# Minibinder against aldehyde decarbonylase: interface notes

The target is aldehyde decarbonylase from *Synechococcus*, an enzyme that turns fatty aldehydes into hydrocarbons. The binder is a helical minibinder of 86 residues.

Target sequence: MKTINYYSSAYRTAFSHINGVVIMGETHAAQHFQKLAKAIHQDHDELMALAAMEARHARDFVGCGRELGITAAIPMARRLFQPLHSHFCTALKGGCLVRPMVIQGLIIECFAIAAYHCYLPVADPYAKKITAKVIDDEHLHLNYAERWLKANFAEQQEVIAECCRTELATTMTILKELWQHLVAIGIDPAEVVAEFVSLFNDTLIAIGFHQNRARAIGAAAIARALA

Starting binder sequence: MSEAELIEELIEEKLDSEPPKEFFKILNAQPNLEEAVKVFKEALSKLIEEGEFIEAAILIGFFILWLVEYYKKKRERRRRRRRRRR

Predicted starting complex, target first:
């Protein structure tokens, strides 16, 4: 586990898939925060700044693939993200802010933090430097979502819970498709899930959920995805 | 109320009970997170295989509690290491 052969055919194929997903996820995140900025006028400048960070991250991760001479599997990544992206856009067009915020600001940000933390120990030197900086920025994105959801908790808590149940299940489908690729680049996907659920649970409590309910929301959604 | 909401309510009710001492004892005996996750996955897989879906969800809920404590300890160790490097 300590030594990674970045030149093996198996590594390069898996990296192409994971790098493509990371680039697409960051690209969608930039678009999503721009759309939120237009809808949440009071936070426009802050949300535009978050969008700019995500666009920079997408470019940085393109550089990670270029450094290894690996072409990112963008068409596959676009296909995998299409359900979450469609859910985000449809909900926002329909006037709902909670579902978009849960999808991008809570679920995706928690997964990004967890995945990038698990990636750091096995990353090549170029990617390690990039990933470490990105993690700091992803915490800023999660912190915004926590503040917004907390401010809306009293009136929207049942909608927040419903969005968590449905969109976490959708997101777990993506992780299942990536499972073998993560293993092949040295990431333990079960460890990613473990870190994700810890962070997600802590964030739900910070938003206003009682601790038992926060655990139940996550547990029910994960159990449903495993059936 | 949806089926998912009913299942969530049942799980919430069960999570008010005392955490399983034996499960936490086994997890705490593991040398690191990777090994603790393996123990959890094995237990979870058995419940899924047996069709014990509600019990699987309850196990996940208690594992989340254990993880929260694990990461609190990890943050405390990181703060201590930072102070020593000065």
């Amino acid at each position: 586990m300590k030594t990674i052969n970045y030149y093996s055919s198996a590594y390069r194929t898996a990296f192409s898939h994971i790098n493509g997903v990371v680039i697409m996820g960051e690209t969608h995140a930039a678009q999503h925060f721009q759309k939120l900025a237009k809808a949440i006028h009071q936070d426009h400048d802050e949300l535009m700044a978050l969008a700019a960070m995500e666009a920079r991250h997408a470019r940085d991760f393109v550089g990670c693939g270029r450094e290894l001479g690996i072409t990112a599997a963008i068409p596959m990544a676009r296909r995998l993200f299409q359900p979450l992206h469609s859910h985000f856009c449809t909900a926002l067009k329909g006037g709902c802010l909670v579902r978009p915020m849960v999808i991008q600001g809570l679920i995706i940000e928690c997964f990004a933090i967890a995945a990038y933390h698990c990636y750091l120990p096995v990353a090549d030197p170029y990617a390690k430097k990039i990933t470490a900086k990105v993690i700091d920025d992803e915490h800023l994105h999660l912190n915004y979502a926590e503040r917004w959801l907390k401010a809306n908790f009293a009136e929207q808590q049942e909608v927040i819970a419903e969005c968590c149940r449905t969109e976490l299940a959708t997101t777990m489908t993506i992780l299942k498709e990536l499972w073998q690729h993560l293993v092949a680049i040295g990431i333990d996907p079960a460890e990613v899930v473990a870190e994700f659920v810890s962070l997600f649970n802590d964030t739900l409590i910070a938003i206003g959920f009682h601790q038992n309910r926060a655990r139940a929301i996550g547990a029910a959604a994960i159990a449903r995805a495993l059936a | 109320m949806s089926e998912a909401e009913l299942i969530e309510e049942l799980i919430e009710e069960k999570l008010d009970s005392e955490p399983p001492k034996e499960f936490f004892k086994i997890l705490n005996a593991q040398p690191n997170l990777e090994e603790a996750v393996k123990v959890f996955k094995e237990a979870l897989s058995k419940l899924i295989e047996e069709g014990e879906f509600i019990e699987a969800a309850i196990l996940i809920g208690f594992f989340i509690l254990w993880l929260v404590e694990y990461y609190k300890k990890k943050r405390e160790r990181r703060r201590r290491r930072r102070r020593r490097r000065r």

## The site and the starting point

The target surface discussed here is mostly helical, with three kinds of chemistry side by side. Arg165, Arg213, Arg215 and Arg224 make one part strongly positive. Asp188, Glu191 and Glu195 form a smaller acidic patch. Between them lie small or nonpolar residues, among them Ala194, Val197, Ala216, Ile217, Ala220, Ala223 and Leu226, with Asn212 as a polar neighbor.

Structures and outcomes alike are computed, not measured: every statement about binding is a prediction that rests on how a modelled interface scores. Each variant is compared with the parent, the best design so far, and replaces it only if it is predicted to be better. The starting design is the first parent. The model finds no trustworthy placement for it on the target, so its contacts cannot be read.

## Helix 1 and the C-terminal tail

The first variant combines A4G, near the start of binder helix 1, with R85F, in the loop at the far end of the chain. The predicted effect of the pair is negative, and the parent stays. One substitution removes a methyl group, while the other trades a positive charge for an aromatic ring. Neither residue has a reliable contact before or after, so the loss cannot be assigned to one of them.

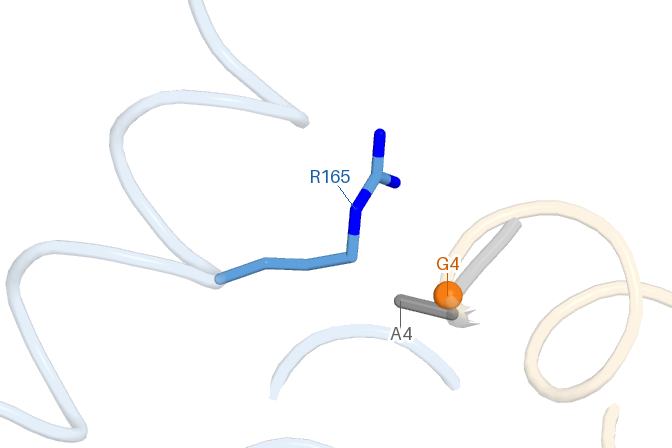
Close-up of A4G, with the old binder side chain in gray, the new one in orange and target residue Arg165 in blue. In every panel, a dashed line is a polar contact in that particular model; the description keeps to bonds found in a majority of the models.

The next variant is L15T, further along helix 1. Its predicted effect is neutral, and the parent is kept. Threonine is smaller than leucine and carries a hydroxyl group, so the position gives up nonpolar surface. With no dependable pose on either side of the change, the model does not show what that surface was doing.

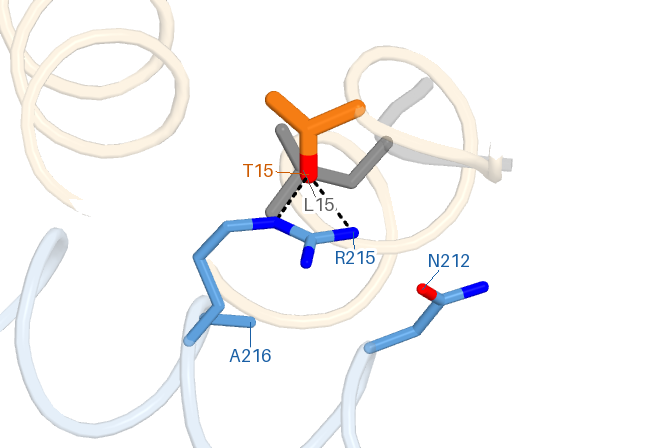
Close-up of L15T, with target residues Asn212, Arg215 and Ala216.

D16Q changes the neighboring residue on helix 1. Here too the predicted effect is neutral, and the parent does not change. Glutamine is longer than aspartate and has no charge, but it can still form hydrogen bonds. That shared polarity may be why little changes, though no contact is available to confirm it.

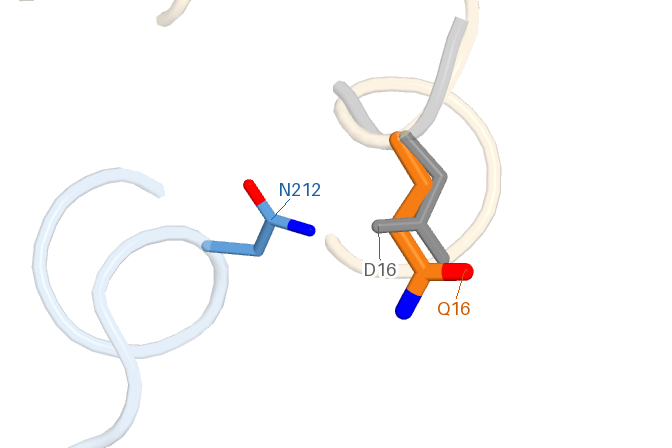
Close-up of D16Q, with target residue Asn212.

L15E returns to position 15, this time with an acidic side chain. The predicted effect is negative, so leucine remains in the parent. Set beside the neutral L15T, this suggests that the position tolerates a small polar group better than a full charge. The inference is a weak one, because neither pose can be trusted.

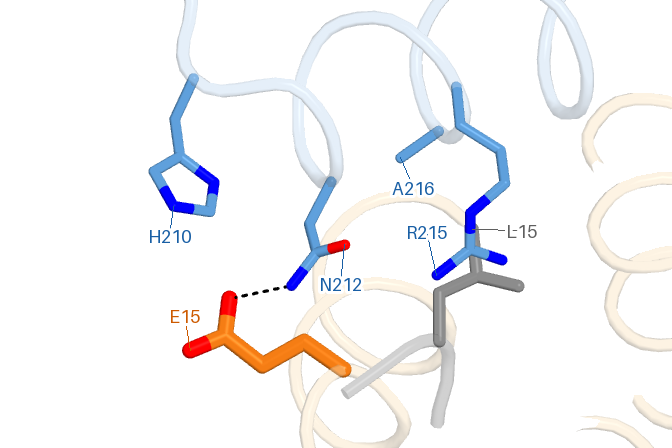
Close-up of L15E, with target residues His210, Asn212, Arg215 and Ala216.

## Helix 3, helix 4 and the middle of helix 1

E34Q sits on binder helix 3. It keeps nearly the same shape and removes the negative charge. The predicted effect is negative, and glutamate stays. Losing the charge is the main chemical difference, but the model gives no reliable target contact for either side chain, so the cause remains open.

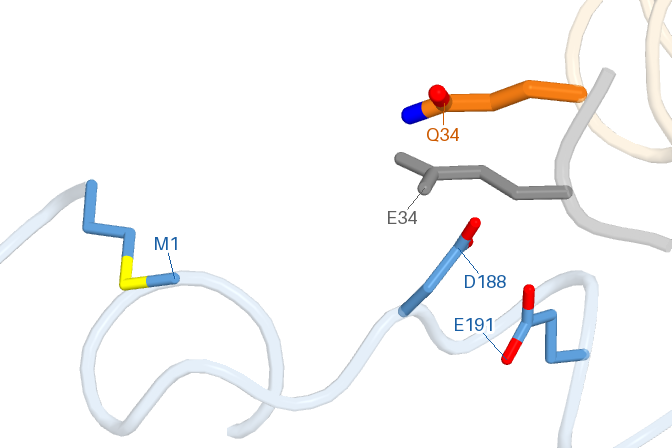
Close-up of E34Q, with target residues Met1, Asp188 and Glu191.

Two helix 4 residues change together in the next variant, L67K and Y71H. For the pair, the predicted effect is negative, and the parent is unchanged. Lysine puts a positive charge where there was a nonpolar side chain, and histidine is a smaller, more polar ring than tyrosine. Either could be responsible. The contacts are unreadable, and neither substitution is tested alone.

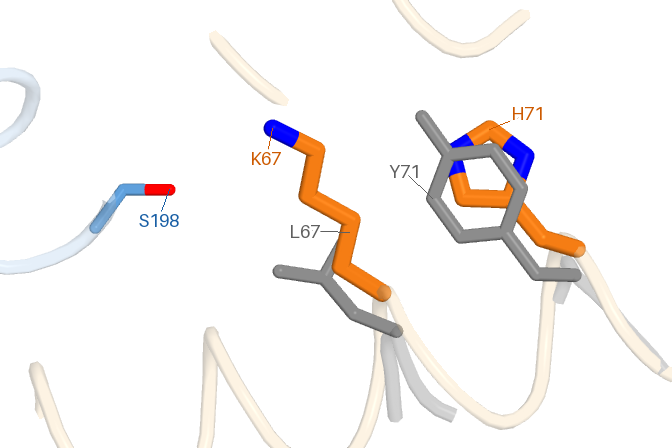
Close-up of L67K and Y71H, with the old binder laid onto the new pose and target residue Ser198 drawn.

E12Y, in the middle of helix 1, swaps an acidic side chain for a large aromatic one. The predicted effect is negative, and Glu12 is retained. On a target surface this rich in arginine, giving up a negative charge is a plausible cost. No settled contact shows it directly.

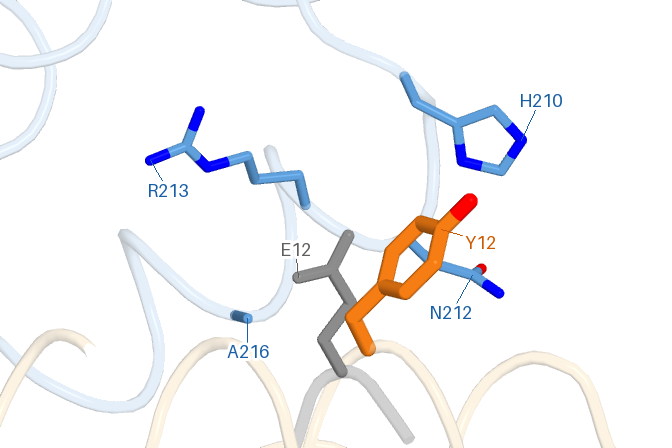
Close-up of E12Y, with target residues His210, Asn212, Arg213 and Ala216.

F53L lies near the start of helix 4 and replaces an aromatic ring with a smaller aliphatic side chain. Its predicted effect is negative, so phenylalanine stays in the parent. Both residues are nonpolar, which leaves size and aromaticity as the differences. The model does not place either one reliably against the target.

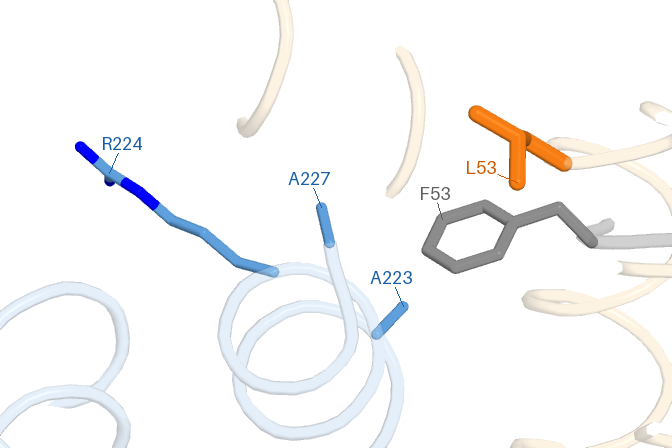
Close-up of F53L, with target residues Ala223, Arg224 and Ala227.

The following variant joins A57L with R79A, both on helix 4 but far apart along it. The predicted effect is strongly positive, and the double variant becomes the parent. Leu57 now packs against the target's Arg224, whereas Ala57 had no readable contact. Ala79 makes no lasting contact of its own. The larger nonpolar side chain at 57 may help by covering part of the arginine, but the two substitutions are never separated, so the gain belongs to the pair.

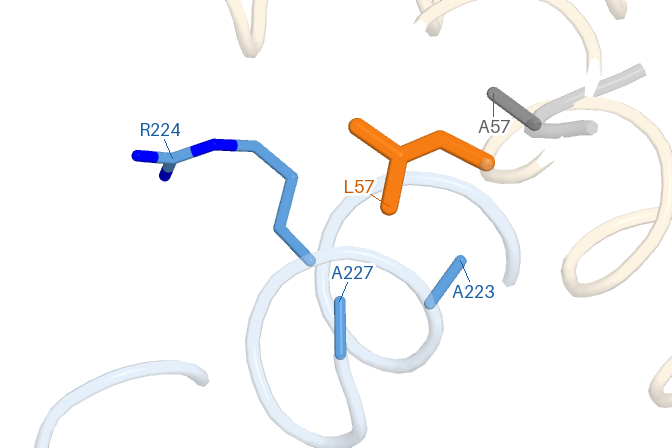
Close-up of A57L, with the old binder laid onto the new pose and target residues Ala223, Arg224 and Ala227.

## Helix 1 along the arginine-rich face

A4E is made in this new parent, where Ala4 packs against the target's Arg165 and Arg224. The predicted effect is strongly negative, and alanine stays. Glu4 does form salt bridges with both arginines, but it also comes close to the target's Glu162, which has the same charge. The whole pose shifts. Ile7 loses its packing on Ala220, and Glu8 loses its packing on Ala216 and Ile217. New packing by Ile60 on Ala219 and by Leu67 on Ala194 does not make up for this in the prediction. A likely reading is that the repulsion and the lost contacts outweigh the new salt bridges.

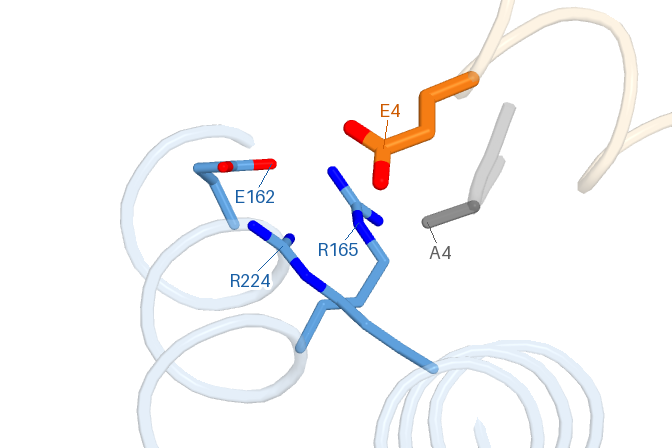
Close-up of A4E, with the old binder laid onto the new pose and target residues Glu162, Arg165 and Arg224.

E8V and D16V come together, replacing two acidic residues of helix 1 with valine. The predicted effect is strongly negative, and the parent is kept. In the parent, Glu8 forms salt bridges with the target's Arg165 and Arg213 and packs on Ala216 and Ile217, while Asp16 makes a hydrogen bond to Asn212. With both valines in place, the model no longer finds a dependable pose. Valine can supply neither the charge nor the hydrogen bond, but this variant cannot say which loss matters more.

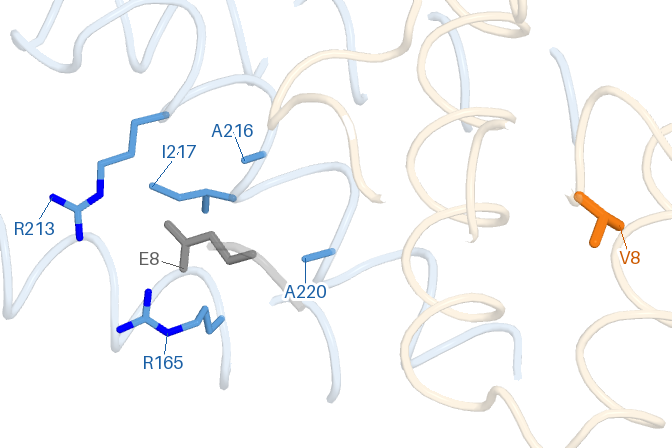
Close-up of E8V, with the variant laid onto the earlier design's pose and target residues Arg165, Arg213, Ala216, Ile217 and Ala220.

E8D tests position 8 alone and keeps its negative charge on a shorter side chain. Again the predicted effect is strongly negative, and glutamate stays. Asp8 still forms a salt bridge with Arg165, but its second partner is now Arg224 instead of Arg213, and its packing on Ala216 and Ile217 is gone. Nearby, Ala4, Ile7 and Leu15 each lose a packing contact, while Glu12 gains one with Ala216 and Asp16 one with Asn212. Charge alone therefore seems insufficient here, and the length of glutamate appears to matter as well.

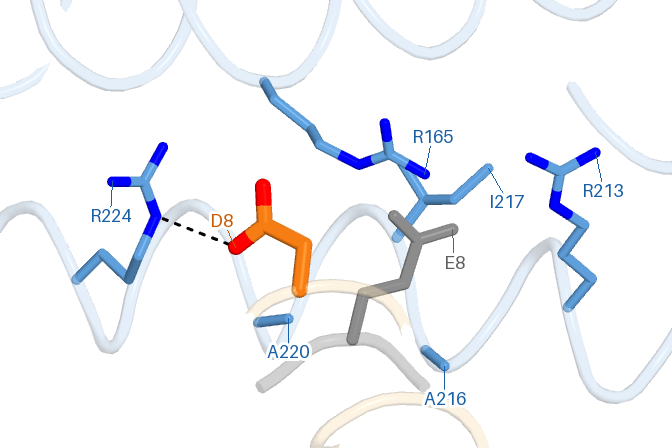
Close-up of E8D, with target residues Arg165, Arg213, Ala216, Ile217, Ala220 and Arg224.

E12H revisits position 12, one helical turn further on. The predicted effect is strongly negative, and the parent keeps Glu12, which packs on the target's Asn212 and Arg213. With histidine, no reliable pose remains. Histidine lacks glutamate's negative charge, which may suit a neighbor like Arg213 poorly. The same reasoning fits the earlier E12Y.

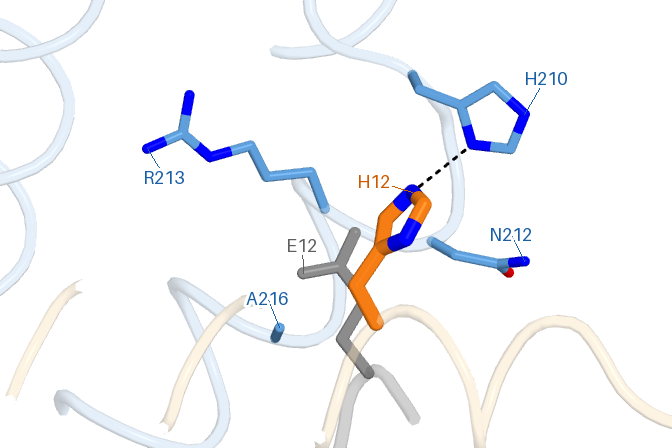
Close-up of E12H, with target residues His210, Asn212, Arg213 and Ala216.

A4G appears once more, now on its own and in the current parent. The predicted effect is positive, and glycine is carried forward. The contacts do not explain this: where Ala4 packs on Arg165 and Arg224, Gly4 only grazes them, along with Ala220. A very small residue may simply fit well at this crowded end of the helix. The earlier negative result came with R85F and in a different parent, so the two outcomes do not conflict.

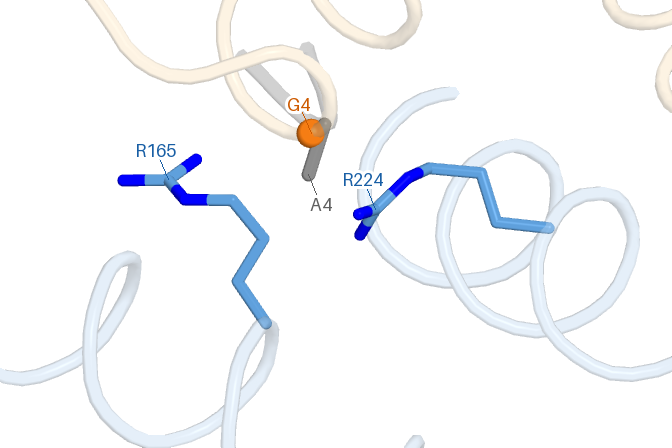
Close-up of A4G, with target residues Arg165 and Arg224.

E8M keeps a long side chain at position 8 but removes the charge. The predicted effect is strongly negative, and Glu8 stays in the parent. Met8 packs on the target's Ala220 and Arg224, and the salt bridges to Arg165 and Arg213 disappear. Glu12 partly steps in, with a salt bridge to Arg165 and packing on Ala216 and Ile217. Meanwhile Glu3 loses its salt bridge with Arg224, Glu5 its packing on Arg165 and Ile7 its packing on Ala220. Length without charge appears to be no substitute for glutamate.

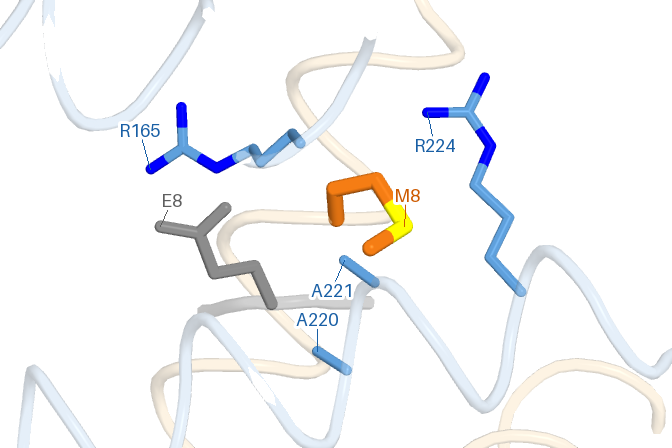
Close-up of E8M, with the old binder laid onto the new pose and target residues Arg165, Ala220, Ala221 and Arg224.

E8I places a branched nonpolar side chain at the same position. As with methionine, the predicted effect is strongly negative, and the parent remains. Ile8 keeps no lasting contact with the target, and the pose shifts. The same contacts from Glu3, Glu5 and Ile7 are lost. An uncharged side chain cannot pair with the arginines that Glu8 engages, which probably accounts for much of the drop.

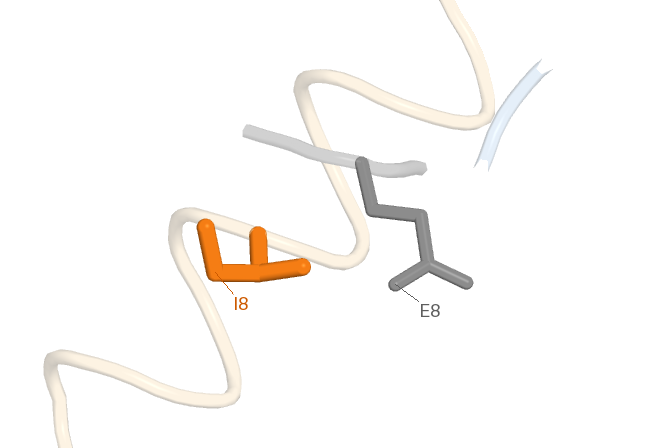
Close-up of E8I, with the old binder laid onto the new pose and no target residue close enough to be drawn.

## Helix 4 beside Ala223

I60R is on helix 4, where Ile60 packs on the target's Ala223. The predicted effect is positive, and the variant becomes the parent. Arg60 keeps the contact with Ala223 and adds packing on Leu226 and Ala227. The likely benefit is reach, since arginine has a long, partly nonpolar side chain that can cover more of this surface. No salt bridge is seen here.

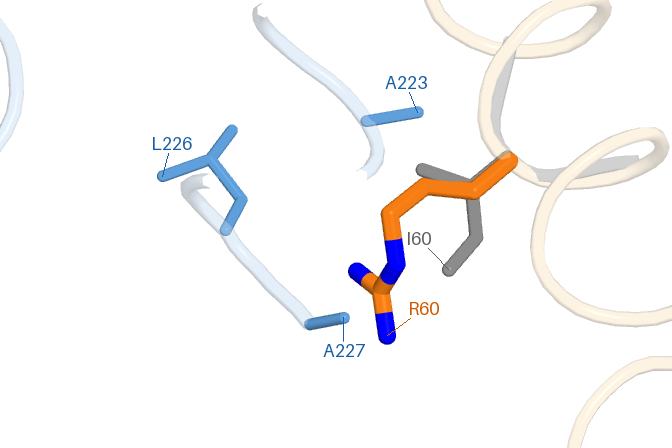
Close-up of I60R, with target residues Ala223, Leu226 and Ala227.

## The best design

The best design overall is this last variant, which carries A4G, A57L, I60R and R79A. It is predicted to be far better than the starting design, and its modelled pose is a confident one.

Final binder sequence: MSEGELIEELIEEKLDSEPPKEFFKILNAQPNLEEAVKVFKEALSKLIEEGEFIEALILRGFFILWLVEYYKKKRERRARRRRRRR

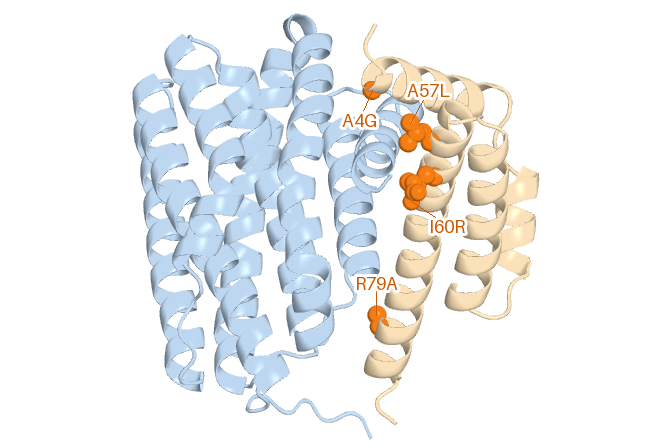
The whole final complex, with the target in pale blue, the binder in pale orange and the side chains that differ from the start as orange spheres.

## What this target wants from a binder

The predictions favor an acidic helix 1 against the target's arginines. Glu8 is the clearest case: it bridges Arg165 and Arg213, and aspartate, methionine and isoleucine are each strongly unfavorable in its place. Position 8 seems to need both negative charge and glutamate's length. Glu12, beside Asn212 and Arg213, is also best left acidic, since tyrosine and histidine both do worse. Glu3 adds a salt bridge with Arg224 but is never varied.

More charge is not always better. Position 4 favors a very small residue, and glutamate there meets Glu162. Leu15 packs on Asn212 and Arg215 in the final model. Glutamate is unfavorable there and threonine neutral, though both were judged without a reliable pose. Asp16 makes a hydrogen bond to Asn212, but its importance is unsettled: glutamine was neutral in the early parent, and valine was tried only alongside E8V.

On helix 4, the predictions favor side chains that cover the nonpolar surface. Arg60 does this across Ala223, Leu226 and Ala227, while Ile64 and Val68 pack around Val197. Leu57 on Arg224 looks useful, but its gain is shared with R79A. Further along, Tyr71, Arg75 and Arg78 meet the acidic patch of Asp188, Glu191 and Glu195, where hydrogen-bonding and positive side chains make chemical sense. That part is barely tested, because Tyr71 changed only together with Leu67.

The main things to avoid are removing or shortening the acid at position 8, removing the one at position 12, and placing a new acid near Glu162.